# Designing a minibinder against Acinetobacter DinB

The target was damage-inducible protein DinB from Acinetobacter.

Target sequence: MNYTFKTYFLMLAHYNQWANNKLFAVLEALPETQLNQDCGAYFNSLIQTANHVLVGDFLWFERICGLQPSRYALDDVLYPDIKELIQVRKNHDQSLIDYVQVHDQSAFHQALTYIRRNQTYTEPLIEVLAHMFNHQTHHRGQMHNMVFQLTGISLELDLIYFQRENACLYH

Starting binder sequence: MSVEEELERLSDEELNALNRRYLERLAELRARRAHNAETGDASDDENAAVAADIAAVQQMISMILVTLLRQPLKRARQQ

Computed backbone of the complex, before any changes:
């Protein structure tokens, strides 16, 4: 097997979709009062945290695709309705998989150049991708904790559980 | 008109259909690249042209994916 950065990020993209499907299925069943409850998290609530993750994803995905990002505040609540939020989350998780899938492994050795606050940055593409998936996992952990505090529901979201049953998706 | 502006005029259904056509083209180009690598018969210019075509298709697919992501937000902001 020829393990590459492409294989690695395909694994992370599929894991991201798998983990979000499990978490957001629980969120969909929660009453609006619990979704909006300030649990003391950095972005306060489940709905605010879930929207922040999308904002981060949109900004970086637009950059890796060579576009100037749309204007967002990091705390924007783009999708206050949970059903619309879930649909957007699902569509974007698939788009992340598609992005990694359609590029050849040589693309993952290139740099990304973008403008932020009137400064030019150049960073390895693989480090930007690592940030995007790490940012997802960071905030998913916060959301998982809020779900547990509100409901007592615990999910098995460790990456290793995904890997043991799903290696065929990225090999 | 820019490619971005042209894509923004399409519906989600039209964008998905266009994406499927580009995915098919990508598969054809990758098959040609693989064939040329196996036979060794293609010139450097032909190999470069196939590589450029693949890159262009990949960029178009990326732009379609971003446009699909932006469509709901853009429509809401224009109302």
């Amino acid at each position: 097997m020829n393990y590459t950065f492409k294989t690695y990020f395909l694994m992370l993209a599929h894991y991201n979709q798998w983990a979000n499907n499990k978490l957001f299925a629980v969120l969909e069943a929660l009453p609006e009062t619990q979704l909006n409850q300030d649990c003391g998290a950095y972005f306060n609530s489940l709905i605010q945290t879930a929207n922040h993750v999308l904002v981060g994803d949109f900004l970086w995905f637009e950059r890796i695709c060579g576009l100037q990002p749309s204007r967002y505040a990091l705390d924007d609540v783009l999708y206050p309705d949970i059903k619309e939020l879930i649909q957007v989350r699902k569509n974007h998780d698939q788009s992340l998989i598609d992005y990694v899938q359609v590029h050849d492994q040589s693309a993952f050795h290139q740099a990304l150049t973008y403008i932020r606050r009137n400064q030019t940055y150049t960073e390895p593409l693989i480090e930007v991708l690592a940030h995007m998936f790490n940012h997802q996992t960071h905030h998913r952990g916060q959301m998982h904790n809020m779900v547990f505090q509100l409901t007592g529901i615990s999910l098995e979201l460790d990456l290793i559980y995904f890997q043991r049953e799903n290696a065929c998706l990225y090999h | 008109m820019s490619v971005e502006e042209e894509l923004e005029r399409l519906s989600d259904e039209e964008l998905n259909a266009l994406n499927r056509r580009y995915l098919e083209r990508l598969a054809e180009l990758r098959a040609r690249r693989a064939h040329n690598a196996e036979t060794g018969d293609a010139s450097d210019d032909e190999n470069a042209a196939v590589a450029a075509d693949i890159a262009a298709v990949q960029q178009m697919i990326s732009m379609i994916l971003v446009t699909l992501l932006r469509q709901p937000l853009k429509r809401a902001r224009q109302q």

Every structure and binding effect described here was computed, not measured.

## The third helix and the aromatic patch

Round 1 changed the binder from L to Y at position 69 and from L to I at position 73. The first leucine had rested against target F58 and F61, the second against target Y72 and L78. The ranking hardly moved, so the starting design remained our baseline. The tyrosine kept both aromatic partners and added hydrogen bonds to target E62 and the F58 backbone, yet the extra contacts brought no evident advantage.

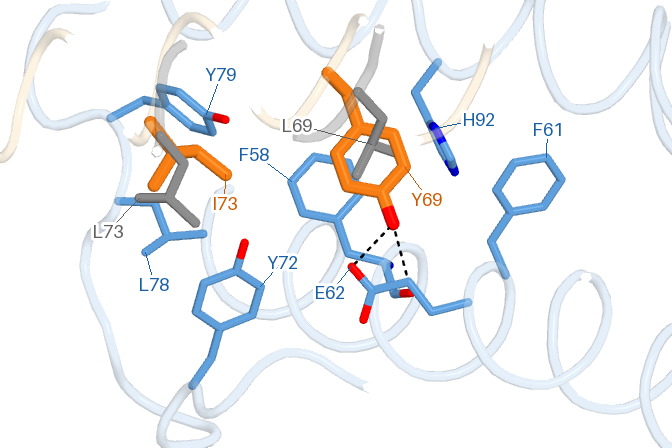
L to Y at position 69 and L to I at position 73, old side chains gray and new ones orange, with target F58, F61, E62 and Y72 in blue. Here and below, any dashes link polar atoms that lie close in one sampled model; the text goes by what most predictions agree on, which may be fewer bonds.

Round 2 tried V to M at position 66, which had touched target E62, C65 and L67, and L to W at position 69, beside the two target phenylalanines. The modelled interaction got weaker, and the binder could not be placed reliably. Either larger side chain may have crowded the interface.

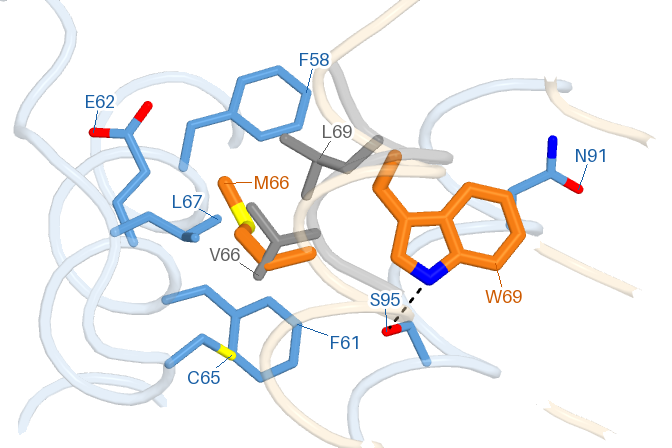
V to M at position 66 and L to W at position 69, near target F58, F61, C65 and L67.

## Around target V102 and D104

Round 3 combined R to Q at position 30, D to G at position 41 and Q to E at position 58. Binder R30 and Q58 had hydrogen-bonded to the backbone of target V102, and R30 also formed a salt bridge with target D104; binder D41 had no regular partner. This design ranked far lower, with no dependable placement. Losing a positive charge and adding a negative one near an aspartate was a plausible cause.

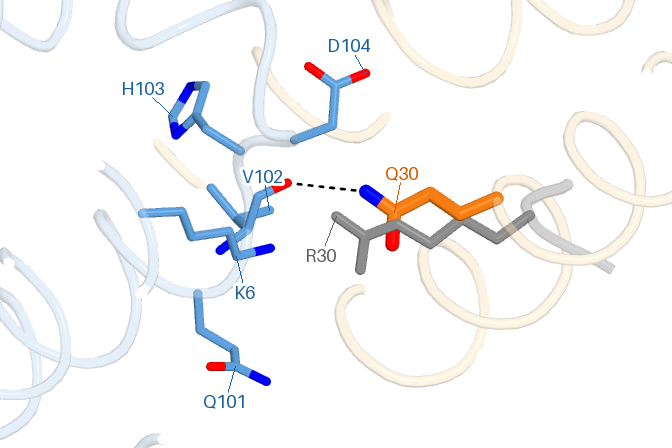
R to Q at position 30, beside target K6, V102 and D104.

Round 4 made I to V at position 61, against target V102, and V to W at position 66, against target E62, C65 and L67. The modelled interface deteriorated sharply, leaving no clear binding arrangement. Bulk at position 66 was again a suspect, though shortening position 61 could also have mattered.

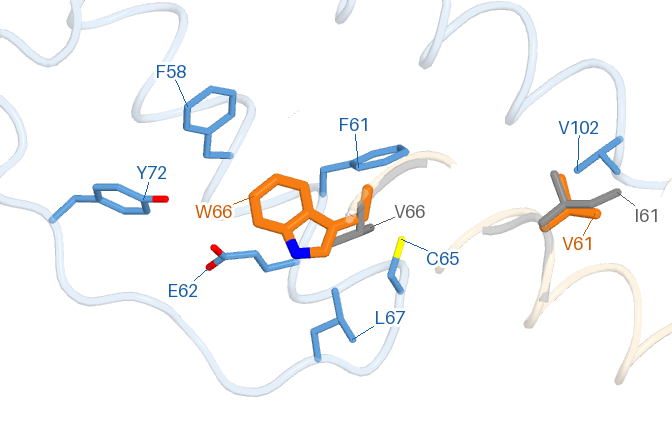
V to W at position 66 and I to V at position 61, with target C65, L67 and V102.

Round 5 paired L to R at position 23, which had only grazed target V102, with Q to E at position 58, which had bonded to its backbone. The result ranked lower and its placement was uncertain. Unlike glutamine, charged glutamate cannot donate a hydrogen bond, which may have contributed.

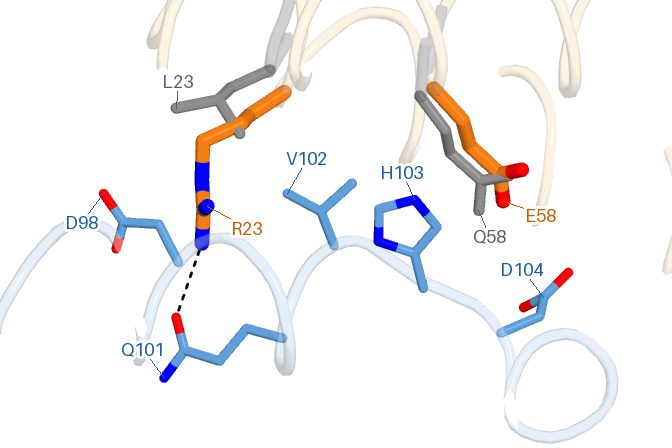
Q to E at position 58 and L to R at position 23, around target V102, H103 and D104.

## Along the third helix and into the tail

Round 6 brought E to Q at position 8, L to K at position 68 and L to I at position 73. Only the last had steady contacts, with target Y72 and L78. The modelled interaction got stronger, and this became the baseline. The isoleucine lay against target F58 and Y72; elsewhere, binder E4 reached target L67, binder S62 met target Y99, and binder Q58 hydrogen-bonded to target D104. Since the same isoleucine had appeared in round 1 without a gain, we could not credit it alone.

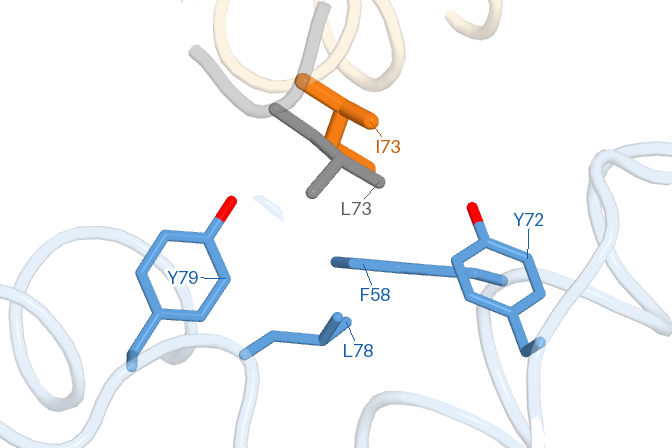
L to I at position 73, among target F58, Y72, L78 and Y79.

Round 7 tested Q to H at position 58, then touching target V102, H103 and D104, and L to W at position 69, then against target F58 and H92. The design ranked much lower and had no trustworthy placement. Histidine may have missed glutamine's hydrogen bonds, or tryptophan may have been too broad where tyrosine had been tolerated.

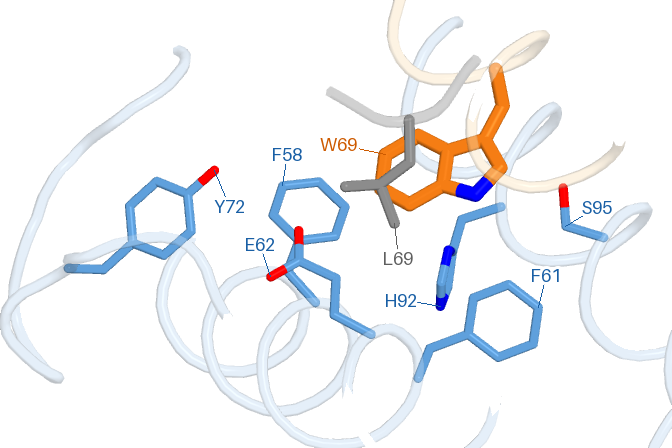
L to W at position 69, near target F58, F61 and H92.

Round 8 made L to I at position 23, at the fringe of target V102, and Q to Y at position 58, which had bridged target V102 and D104. The modelled interaction became far weaker, with the arrangement unresolved. A rigid ring probably could not replace the flexible amide.

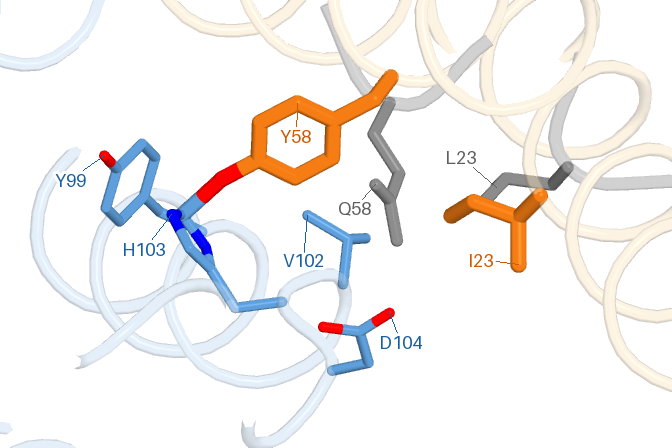
Q to Y at position 58 and L to I at position 23, with target V102, H103 and D104.

Round 9 combined R to D at position 30, M to L at position 63 and V to F at position 66. The arginine had paired with target D104, the methionine touched target L67, and the valine sat among target F61, E62, C65 and L67. The ranking fell steeply, and no convincing complex emerged. Charge repulsion at position 30 and crowding at 66 were both plausible.

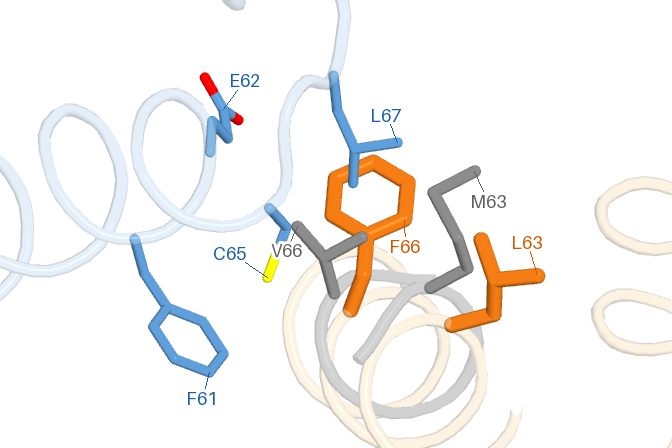
V to F at position 66 and M to L at position 63, beside target F61, E62, C65 and L67.

Round 10 brought I to V at position 61, L to H at position 65 and R to M at position 70. The isoleucine had touched target V102, and the leucine target F61, D98 and Y99; the arginine had bonded to target E62 and the Q68 backbone. The modelled interface deteriorated badly, and the binder's location became unclear. A polar ring in hydrophobic packing, or the lost salt bridge, could explain that.

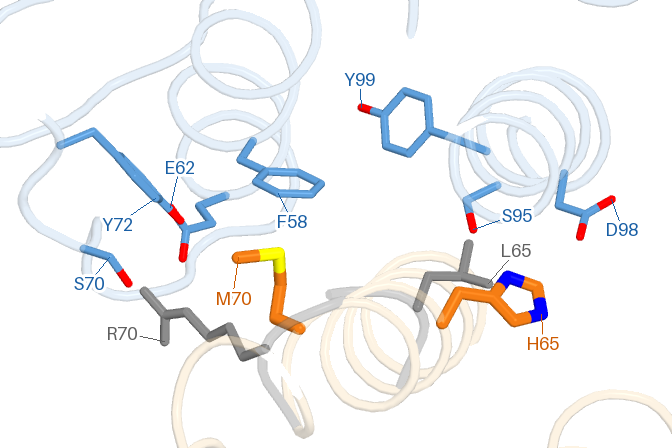
R to M at position 70 and L to H at position 65, with target E62, D98 and Y99.

Round 11 made M to L at position 63, against target L67, and V to A at position 66, against target F61, E62, C65 and L67. The modelled interface improved, and both substitutions entered the baseline. The leucine kept its partner, while the alanine let go only of target E62. A small side chain perhaps let the helix settle more comfortably, although neither substitution was tested alone.

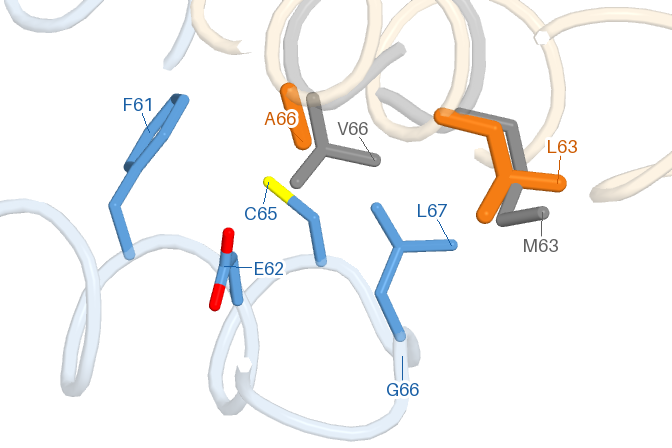
V to A at position 66 and M to L at position 63, near target F61, C65 and L67.

Round 12 tried E to F at position 4, R to Q at position 33 and L to R at position 65. The glutamate had touched target L67, the arginine formed a salt bridge with target D104, and the leucine lay against target F61, D98 and Y99. This version ranked far lower, without a credible placement. Burying a charge at position 65 and removing the salt bridge were likely costs.

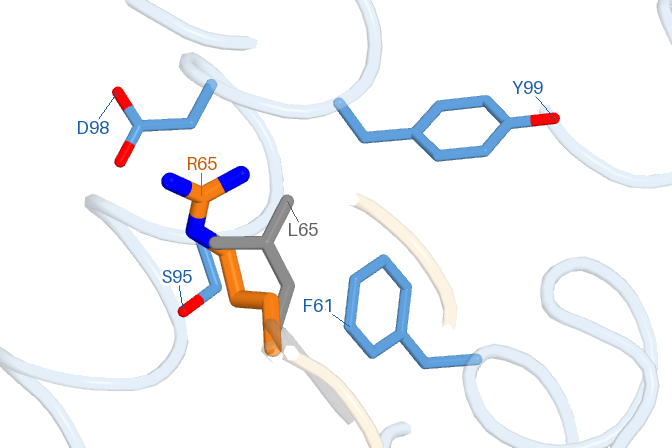
L to R at position 65, among target F61, S95, D98 and Y99.

Round 13 combined Q to R at position 58, L to Q at position 69 and I to Y at position 73. Their respective target partners had been V102 through D104, F58 and H92, and F58 and Y79. The modelled interaction got much weaker, and the binder shifted. The arginine held the target V102 backbone but lost H103 and D104, while the glutamine lay against target F58 and F61, and the tyrosine met target V88. Lost contacts at position 58 and a less hydrophobic position 69 may both have hurt.

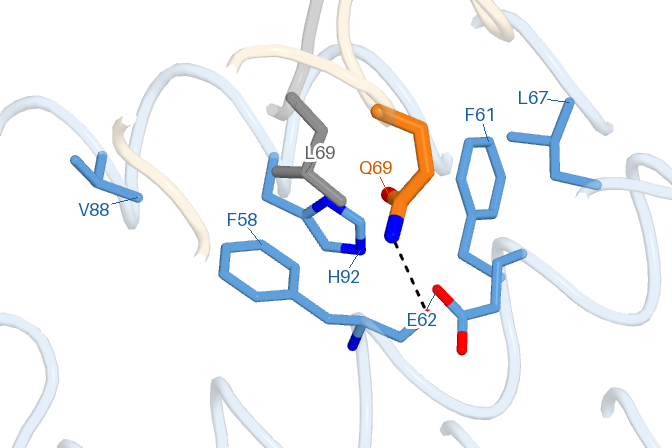
L to Q at position 69, with target F58, F61, E62 and H92.

## The tail and the edges of the interface

Round 14 made E to R at position 38, which had no lasting contact, and P to V at position 72, which had brushed target Y79 and N91. It ranked lower. The binder adopted a different orientation, with the valine on target C65, so proline's rigidity may have helped steer the tail.

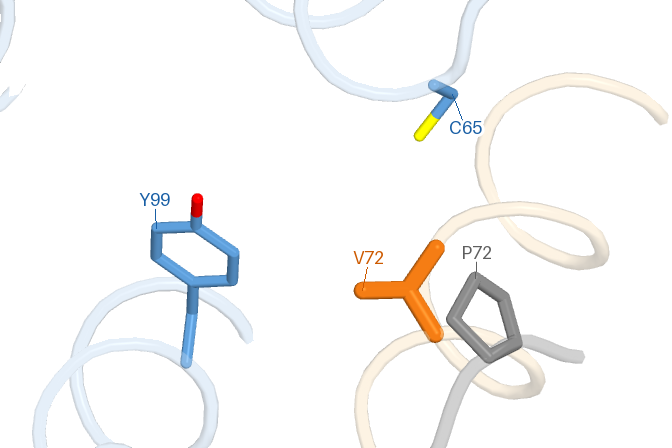
P to V at position 72, with target C65 and Y99 and the old binder overlaid on the new pose.

Round 15 tried N to V at position 47 and Q to R at position 71, neither of which had consistently touched the target. The design ranked higher and became the baseline. The valine made no steady contact and the arginine only skimmed target Y79, but binder I73 gained target E84 and V88, and binder R75 formed a salt bridge with that glutamate. The benefit may have come indirectly, through a repositioned tail.

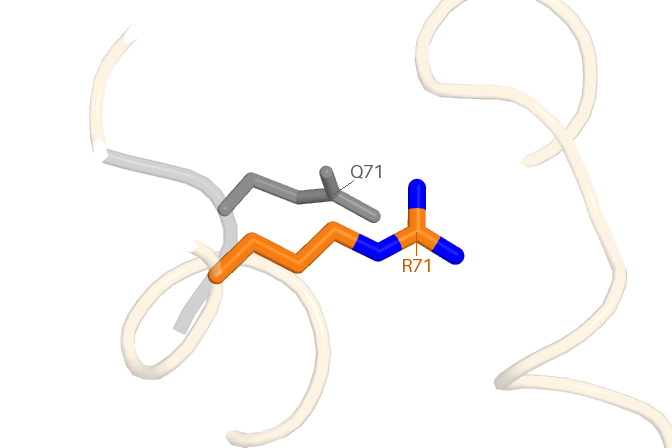
Q to R at position 71, with no target residue close enough to draw.

Round 16 changed two other residues without steady contacts: A to E at position 37 and Q to R at position 78. The modelled interaction was essentially unchanged, and the baseline stood. Neither new charge found a lasting partner.

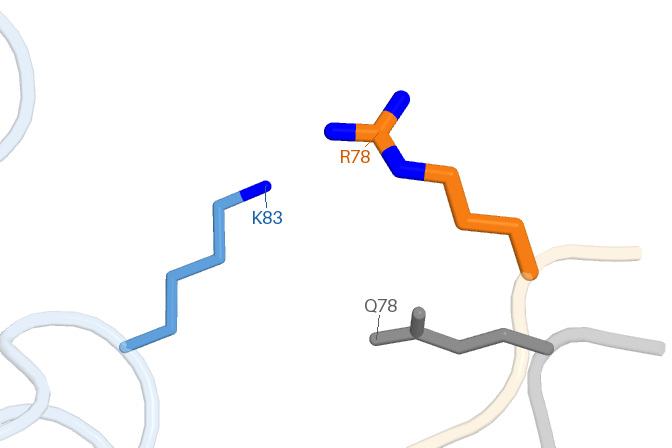
Q to R at position 78, with target K83 and the old binder overlaid on the new pose.

Round 17 combined H to D at position 35, D to P at position 44 and Q to R at position 78, all lacking regular target partners. The design ranked lower. The new residues also lacked partners, so contacts did not explain this; proline might have disturbed the third helix.

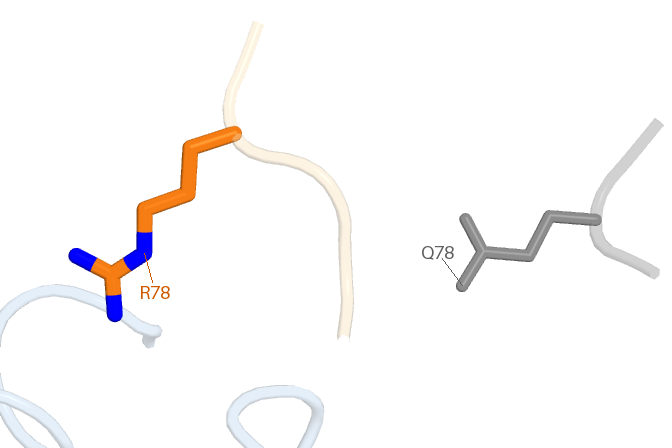
Q to R at position 78, with the old binder overlaid on the new pose and no target residue nearby.

Round 18 made A to I at position 66, against target F61, C65 and L67, and I to W at position 73, against target Y79, E84 and V88. The modelled interface deteriorated. Position 66 regained target E62, but the tryptophan found no stable contact, binder S62 lost target C65 and H103, and binder E4 lost its bond to target Q68. Added bulk may have unseated the helix, the tail or both.

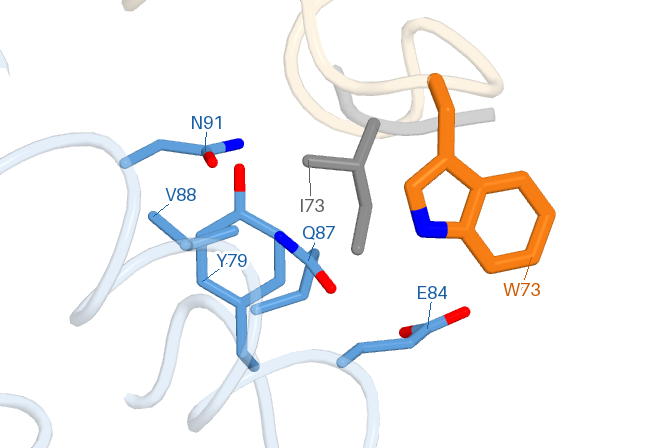
I to W at position 73, near target Y79, E84 and V88.

## The whole interface

The best design came from round 15 and ranked far higher than the start, with a confidently predicted interface. It carried only the substitutions from rounds 6, 11 and 15.

Final binder sequence: MSVEEELQRLSDEELNALNRRYLERLAELRARRAHNAETGDASDDEVAAVAADIAAVQQMISLILATKLRRPIKRARQQ

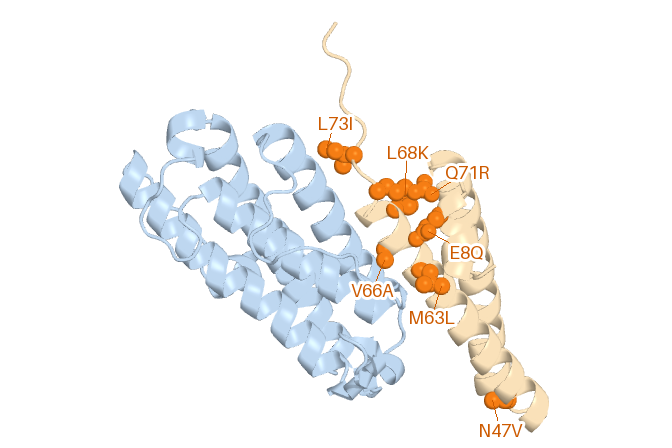
The final complex, with the target pale blue, the binder pale orange and side chains differing from the start as orange spheres.

So what did this target want? Substitutions always came in groups, so preferences at single positions remained inferences. The predictions favored a compact hydrophobic face on the third helix: binder L63 by target L67, a small A66 against target F61 and C65, and binder L65 and L69 on the target's aromatic rings. Beside that face, they favored binder I61 on target V102, an amide at position 58 bonding to target V102 and D104, and arginines at positions 30 and 33 pairing with target D104. Toward the tail, the favored design kept binder R70 by target E62 and Q68, binder I73 on target Y79 and V88, and binder R75 paired with target E84.

The predictions went against designs that enlarged position 66 beyond valine, replaced binder Q58 or P72, removed the arginine at 30, 33 or 70, made position 65 or 69 strongly polar, or put tryptophan at 69 or a large aromatic ring at 73.